The binder covered a patch of loops, helix and a little strand on a bacterial ribosome-associated protein, a surface rich in arginine and lysine.

Target sequence: MDDVPIRDESIRLGQFLKLANLIDSGADAKGVIADGRVLVNGEVETRRGRQLRGGDVVAFDGRSARVAQSR

Starting minibinder: SLPPISFGRFINAMAEVEPSEEAEDAIDLIQDHAMMSKNRPILDKAFREAYKASGTIKEATILFLEKFKEFLKSKGESTEKTDKFLAKLRQ

Predicted structure:
Amino acid sequence: MDDVPIRDESIRLGQFLKLANLIDSGADAKGVIADGRVLVNGEVETRRGRQLRGGDVVAFDGRSARVAQSR
Amino acid sequence: SLPPISFGRFINAMAEVEPSEEAEDAIDLIQDHAMMSKNRPILDKAFREAYKASGTIKEATILFLEKFKEFLKSKGESTEKTDKFLAKLRQ
Repeated sequence: MDDVPIRDESIRLGQFLKLANLIDSGADAKGVIADGRVLVNGEVETRRGRQLRGGDVVAFDGRSARVAQSR
Repeated sequence: SLPPISFGRFINAMAEVEPSEEAEDAIDLIQDHAMMSKNRPILDKAFREAYKASGTIKEATILFLEKFKEFLKSKGESTEKTDKFLAKLRQ
């Protein structure tokens, strides 16, 4: 599982999926999230605007990444 | 006046002024542009100007969205998603 640094205090789930390469950059994060295919900290999240902070773990399609705060 | 906040906190505040699919669509577009290094300083400036000029988050949101529309026009991009969110805020 990779630690993926973010620029701000938080990041929206839809943007994090793209940033962490959990989905292709051209793919529709809105659809995969709405379909219940994405887990945040082990629980299904259907809101693409869910705020993620350092330590949050996102999983999709057998892959996962952890949000890391920039220093 | 409004207390100082970061751009990221402002984005979250915008989503809560008038929660809607239109808001989420516009915010996705804003964030996609803000993730690009060349665009982030432009959007930061638009945010700071709108926020400084406003007494409420709603006012700041409307002013920021108007500046973001000008940014989109300068790149030849559609303002449709931004216009839809503005319409929600003005009703």

Every structure and effect on binding described here was computed, not measured. The binder's second helix made most of the contacts, setting acidic side chains against target Arg12, Lys18, Lys30 and Arg48. All mutations were in the binder, and the starting design was the first running best.

The first variant combined p.Met36Asp in helix 2 with p.Thr82Val in helix 5, where neither residue had steadily touched the target. The prediction was no gain, no loss. The replacements made no steady contact either, probably explaining the tie.

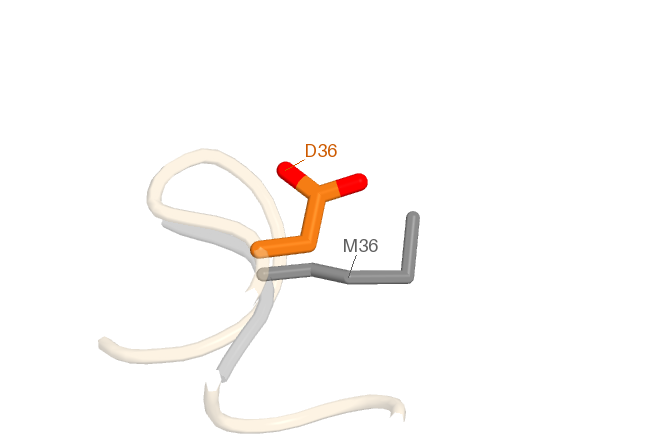
Binder p.Met36Asp, with no target residue near enough to draw; close-ups show old side chains in gray, new ones in orange and target residues in blue. Throughout, dashed lines are the polar contacts of just the one model drawn; the description keeps to bonds found in a majority of the models.

Next came p.Asn12Ser and p.Asp28Arg. Asn12, in helix 1, had hydrogen-bonded to target Ser10 and Gln51, while Asp28, in helix 2, had salt-bridged target Arg12 and Arg48 and hydrogen-bonded to Gln15. Under this variant, the modelled interaction was strongly disfavoured. No reliable pose emerged, plausibly because an arginine now faced two others.

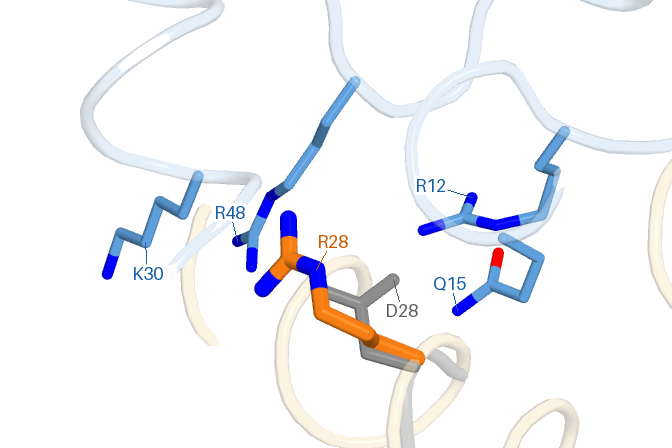
Binder p.Asp28Arg, overlaid on the earlier pose, with target Arg12, Gln15, Lys30 and Arg48.

With p.Ile11Val and p.Arg40Glu, the residues replaced were Ile11, which had grazed target Arg12, and helix 3's Arg40, which had salt-bridged target Asp8 while lying against the like-charged Arg7. The computed verdict was essentially unchanged binding. Val11 still grazed target Arg12 and Glu40 paired with target Arg7, apparently trading one salt bridge for another.

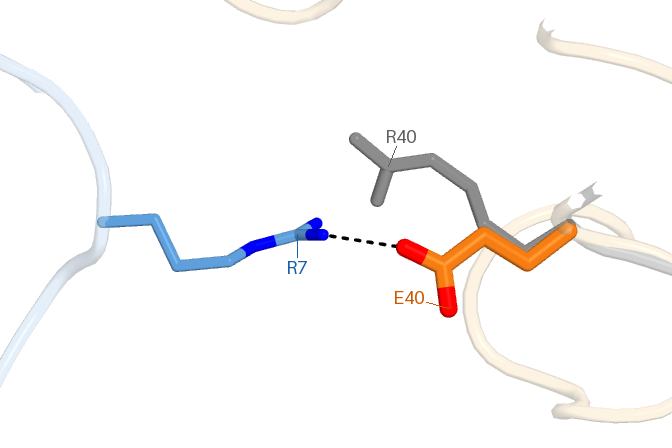
Binder p.Arg40Glu beside target Arg7, with the old binder overlaid on the new pose.

The p.Glu21Ile and p.Gln31Asn pair altered helix 2, where Glu21 had salt-bridged target Lys30 and Arg48 and Gln31 had rested on target Gln15. Adding them was expected to make binding much weaker. The placement became uncertain, perhaps because isoleucine offered no charge to two basic partners.

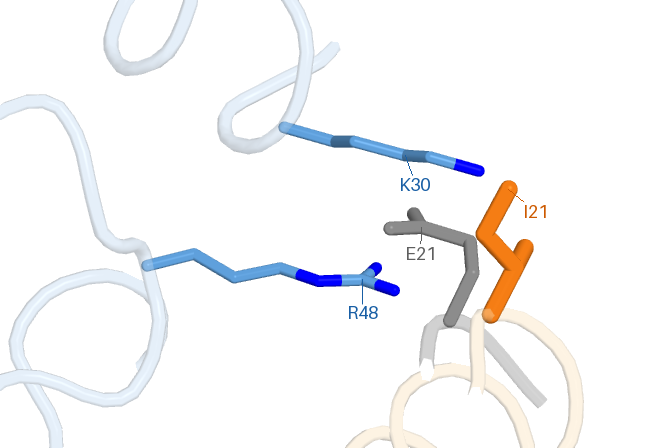
Binder p.Glu21Ile with target Lys30 and Arg48.

Before p.Ser6Arg and p.Ala34Trp, the loop residue Ser6 had hydrogen-bonded to target Glu9, and Ala34 had made a backbone hydrogen bond with target Arg7. Given both, the binder was predicted to bind about the same. Arg6 only brushed target Arg7 and Asp8, and Trp34 found no steady partner, suggesting that the original bonds were dispensable.

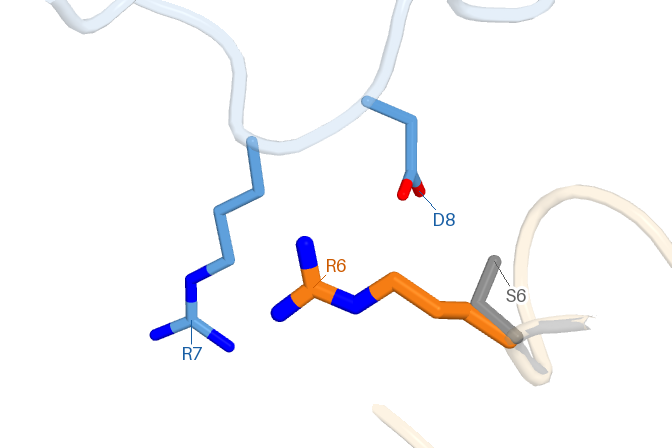
Binder p.Ser6Arg near target Arg7 and Asp8, with the old binder overlaid on the new pose.

The p.Glu21Ala and p.Glu24His variant replaced two helix 2 acids. Glu21 had paired with target Lys30 and Arg48, and Glu24 had salt-bridged target Arg12 and lain against Arg48. It was dropped, with far worse predicted binding. No dependable pose remained, consistent with the loss of two charges that complemented the basic patch.

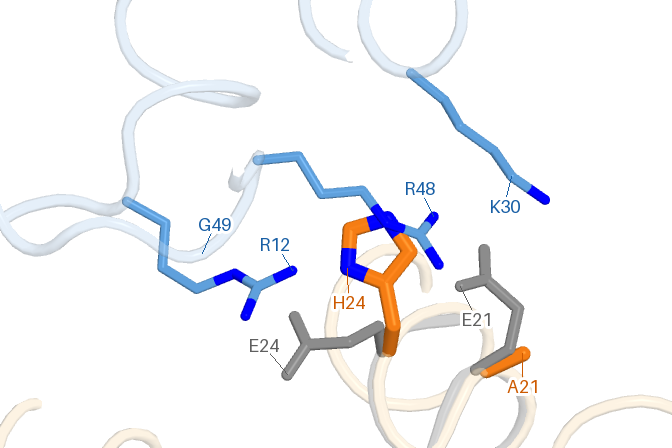
Binder p.Glu21Ala and p.Glu24His, overlaid on the earlier pose, with target Arg12, Lys30 and Arg48.

Another variant, p.Glu24Lys with p.Arg40His, changed the salt-bridge partners of target Arg12 and Asp8, respectively. The modelled interaction was heavily disfavoured, and the pose was unresolved. Since position 40 had tolerated even charge reversal, the likelier cause was a lysine facing target Arg12 and Arg48.

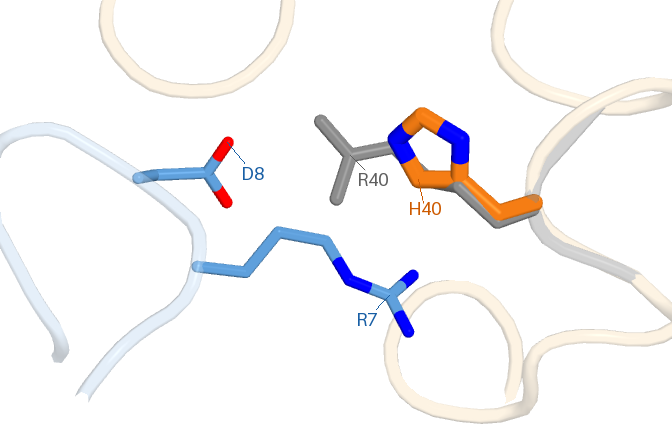
Binder p.Arg40His, overlaid on the earlier pose, with target Arg7 and Asp8.

For p.Ile27Thr and p.Asp28Glu, the original Ile27 had leaned on target Arg12, and Asp28 had engaged target Arg12, Gln15 and Arg48. The computed verdict was little change in binding. Thr27 kept its contact, while Glu28 salt-bridged target Lys18 and Arg48 and made a backbone hydrogen bond with Gln15. Retaining the negative charge seemed to allow a change of partners.

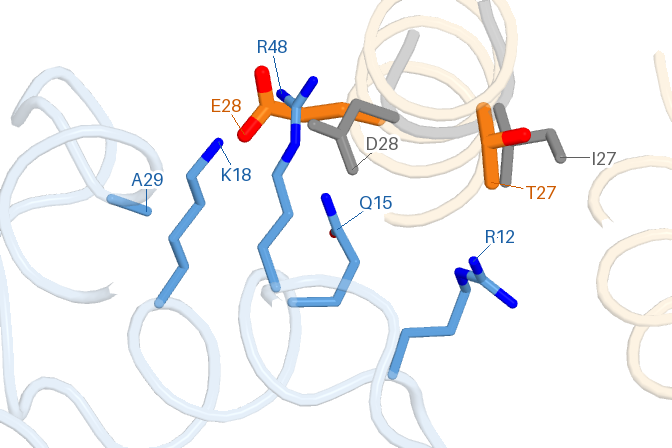
Binder p.Ile27Thr and p.Asp28Glu with target Arg12, Gln15, Lys18 and Arg48.

The p.Glu24Asp and p.Asp25Asn mutations shortened the acid paired with target Arg12 and neutralised the one paired with target Lys30 and Arg48. Adding them was expected to make binding weaker. With no trustworthy pose, reduced reach and lost charge both remained plausible causes.

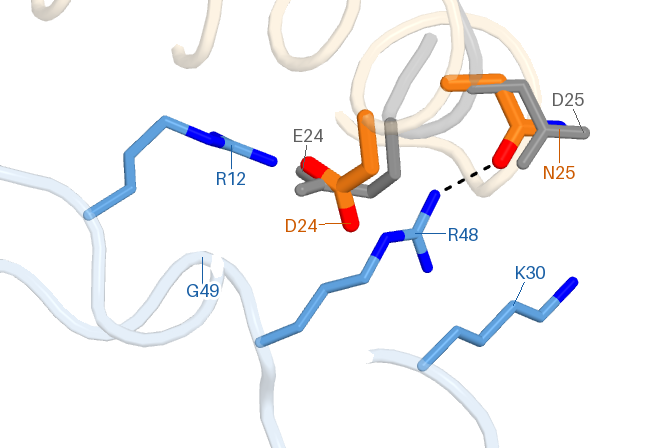
Binder p.Glu24Asp and p.Asp25Asn with target Arg12, Lys30 and Arg48.

Then p.Gly8Phe accompanied p.Glu24Asp. Gly8, in helix 1, had only skimmed target Asp8, whereas Glu24 had contacted target Arg12 and Arg48. Given this pair, the binder was predicted to bind far worse. It could not be placed with confidence. Aspartate may again have fallen short, and a ring in place of glycine may have added crowding.

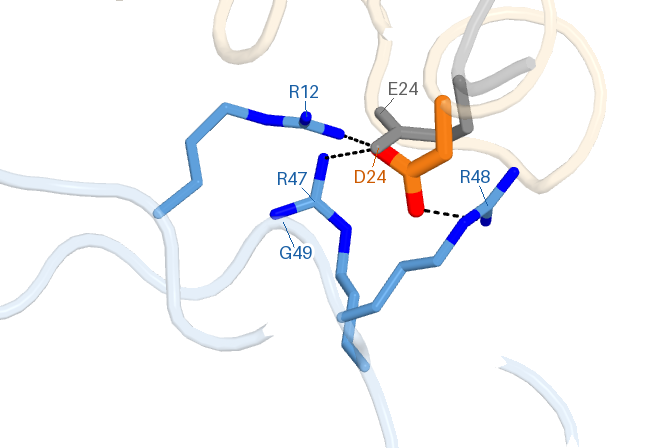
Binder p.Glu24Asp with target Arg12, Arg47, Arg48 and Gly49.

The p.Ala34Lys and p.Arg40Met variant changed Ala34, with its backbone bond to target Arg7, and Arg40, which had contacted target Arg7 and Asp8. It brought no clear predicted gain or loss. Lys34 grazed target Asp8 and Met40 had no lasting contact, implying that Arg40's salt bridge contributed little overall.

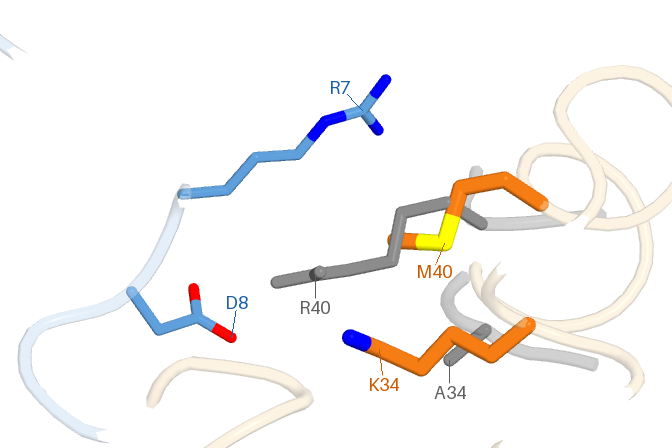
Binder p.Ala34Lys and p.Arg40Met with target Arg7 and Asp8.

In p.Glu21Lys with p.Met35Gln, the outgoing Glu21 had paired with target Lys30 and Arg48, and Met35 had nestled against target Gln15 and Leu19. The modelled interaction was sharply disfavoured. No convincing pose was found, and either charge repulsion at position 21 or poorer hydrophobic contact at 35 could have been responsible.

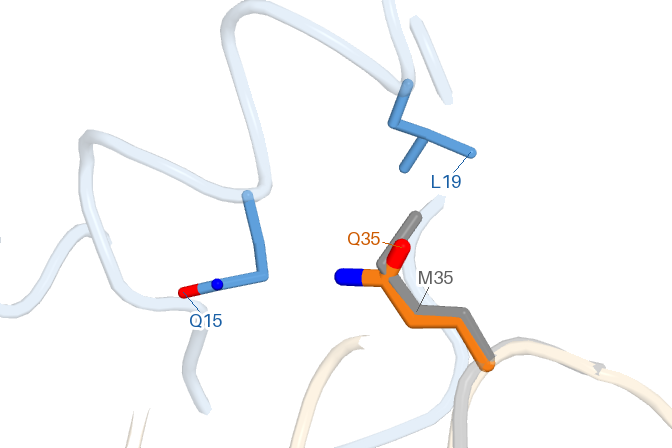
Binder p.Met35Gln, overlaid on the earlier pose, with target Gln15 and Leu19.

The p.Ala34Asp and p.Met35Tyr mutations changed helix 2 neighbours that had touched target Arg7 and target Gln15 and Leu19, respectively. The computed verdict was improved binding, and this variant became the running best. Asp34 kept the backbone bond and added a salt bridge to target Arg7, despite sitting near the like-charged Asp8. Tyr35 spread across target Arg7, Ile11, Gln15 and Leu19 and hydrogen-bonded to Asp8. The added charge pair and the ring's broader coverage may both have helped.

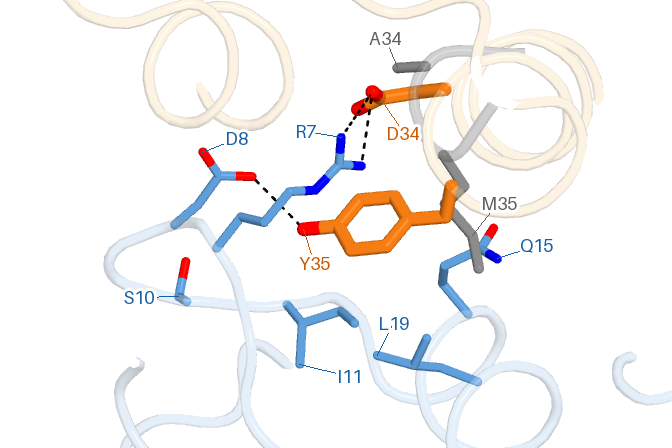
Binder p.Ala34Asp and p.Met35Tyr with target Arg7, Asp8, Ile11, Gln15 and Leu19.

On that new background came p.Arg9Asn and p.Asp32Thr. Arg9 had salt-bridged target Glu9, and Asp32 had salt-bridged target Lys18 and made a backbone hydrogen bond with Gln15. Adding them was expected to weaken binding. Both neutral replacements merely brushed those partners, so the two lost charge pairs were a likely cause.

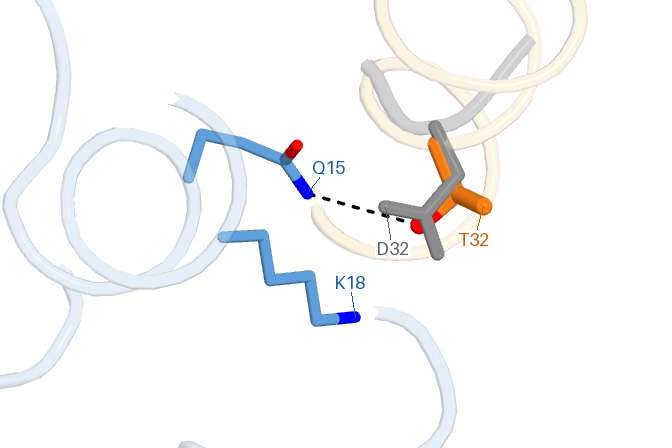
Binder p.Asp32Thr with target Gln15 and Lys18.

The p.Glu24Thr and p.Asp25Ser pair put hydroxyl groups where acids had engaged target Arg12, Lys30 and Arg48. Given these, the binder was predicted to bind much worse. Its pose was uncertain, suggesting that small polar groups could not stand in for the charges.

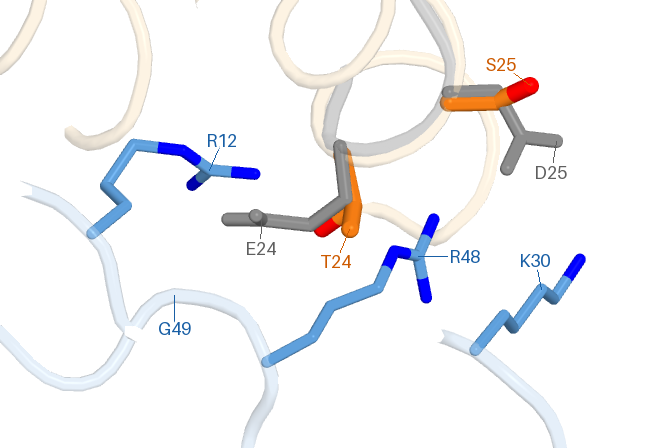
Binder p.Glu24Thr and p.Asp25Ser, overlaid on the earlier pose, with target Arg12, Lys30 and Arg48.

The p.Glu24Leu and p.Asp34Trp variant replaced the acids salt-bridged to target Arg12 and Arg7, respectively. It was dropped, as predicted binding fell steeply. Leu24 lay against target Arg48, Trp34 scarcely reached target Arg7, and binder Tyr35 and Arg40 lost their bonds to target Asp8. Hydrophobic bulk apparently could not replace the salt bridges, although tryptophan had been tolerated when position 34 had no charge to lose.

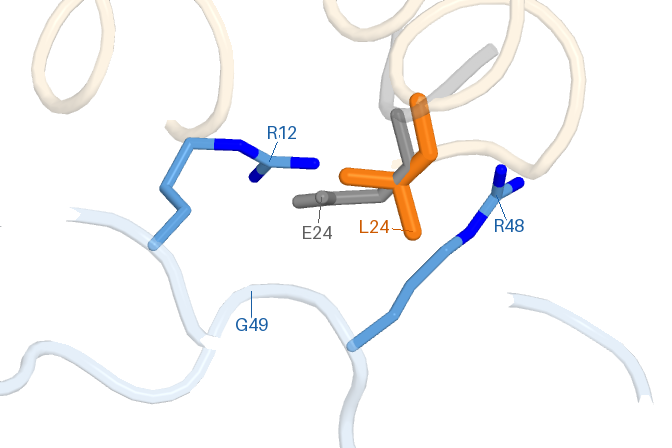
Binder p.Glu24Leu with target Arg12, Arg48 and Gly49.

With p.Ile11Asp and p.Arg40Lys, the changes fell on Ile11, in marginal contact with target Arg12, and Arg40, paired with target Asp8 near Arg7. The modelled interaction was strongly disfavoured, with no reliable pose. The old contacts did not explain this, but aspartate may have disturbed the binder's own packing where valine had not.

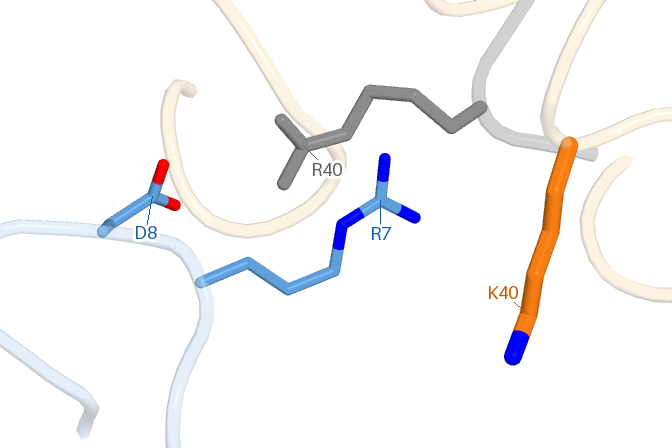
Binder p.Arg40Lys with target Arg7 and Asp8.

Before p.Gln31Ala and p.Met36Ile, Gln31 had hydrogen-bonded to target Arg12 and rested on Gln15, while Met36 touched target Lys18 in the running best. The computed verdict was greatly improved binding, and both mutations were kept. Ala31 still met target Gln15, and Ile36 covered both target Lys18 and Leu19. Binder Asp28 and Asp32 gained hydrogen bonds to target Gln15, though Asp28 lost its bridge to target Arg12 and Asp32 its backbone bond. A smaller residue at 31 and a branched one at 36 may have let the helix seat more snugly, but their effects were not separated.

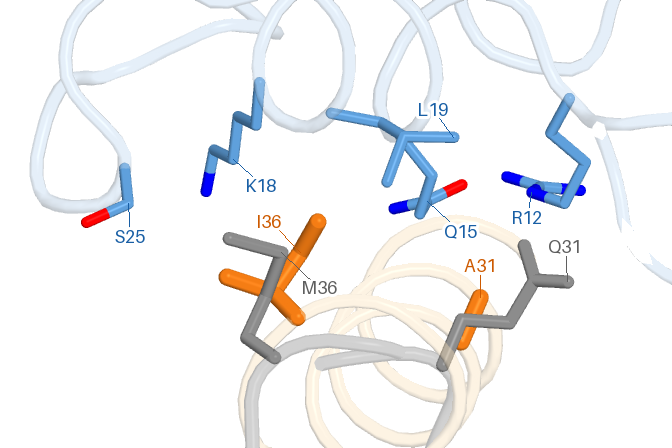
Binder p.Gln31Ala and p.Met36Ile with target Arg12, Gln15, Lys18 and Leu19.

That variant was the overall best, carrying p.Gln31Ala, p.Ala34Asp, p.Met35Tyr and p.Met36Ile. Its modelled interface was confident and its predicted binding far better than the starting design's.

Final sequence: SLPPISFGRFINAMAEVEPSEEAEDAIDLIADHDYISKNRPILDKAFREAYKASGTIKEATILFLEKFKEFLKSKGESTEKTDKFLAKLRQ

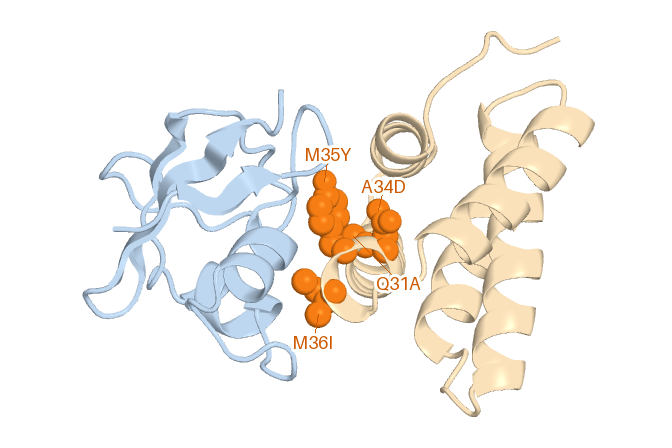
The final complex, with the target in pale blue, the binder in pale orange and side chains that differ from the start as orange spheres.

For this target, the predictions favoured an acidic face on binder helix 2: Glu21 and Asp25 for target Lys30 and Arg48, Glu24 for target Arg12, either acid at 28 for target Arg48, and Asp32 for target Lys18. Further along, they favoured small Ala31 against target Gln15, Asp34 against target Arg7, aromatic Tyr35 over target Ile11, Gln15 and Leu19, and hydrophobic Ile36 on target Lys18 and Leu19. Binder Arg9 and Asn12 added contacts with target Glu9 and Gln51, while positions 6, 27 and 40 appeared more forgiving. They argued against neutralising or reversing the helix 2 acids, shortening Glu24, charging position 11 or adding bulk at 8, though every mutation was tested in a pair, so each single-position preference remained an inference.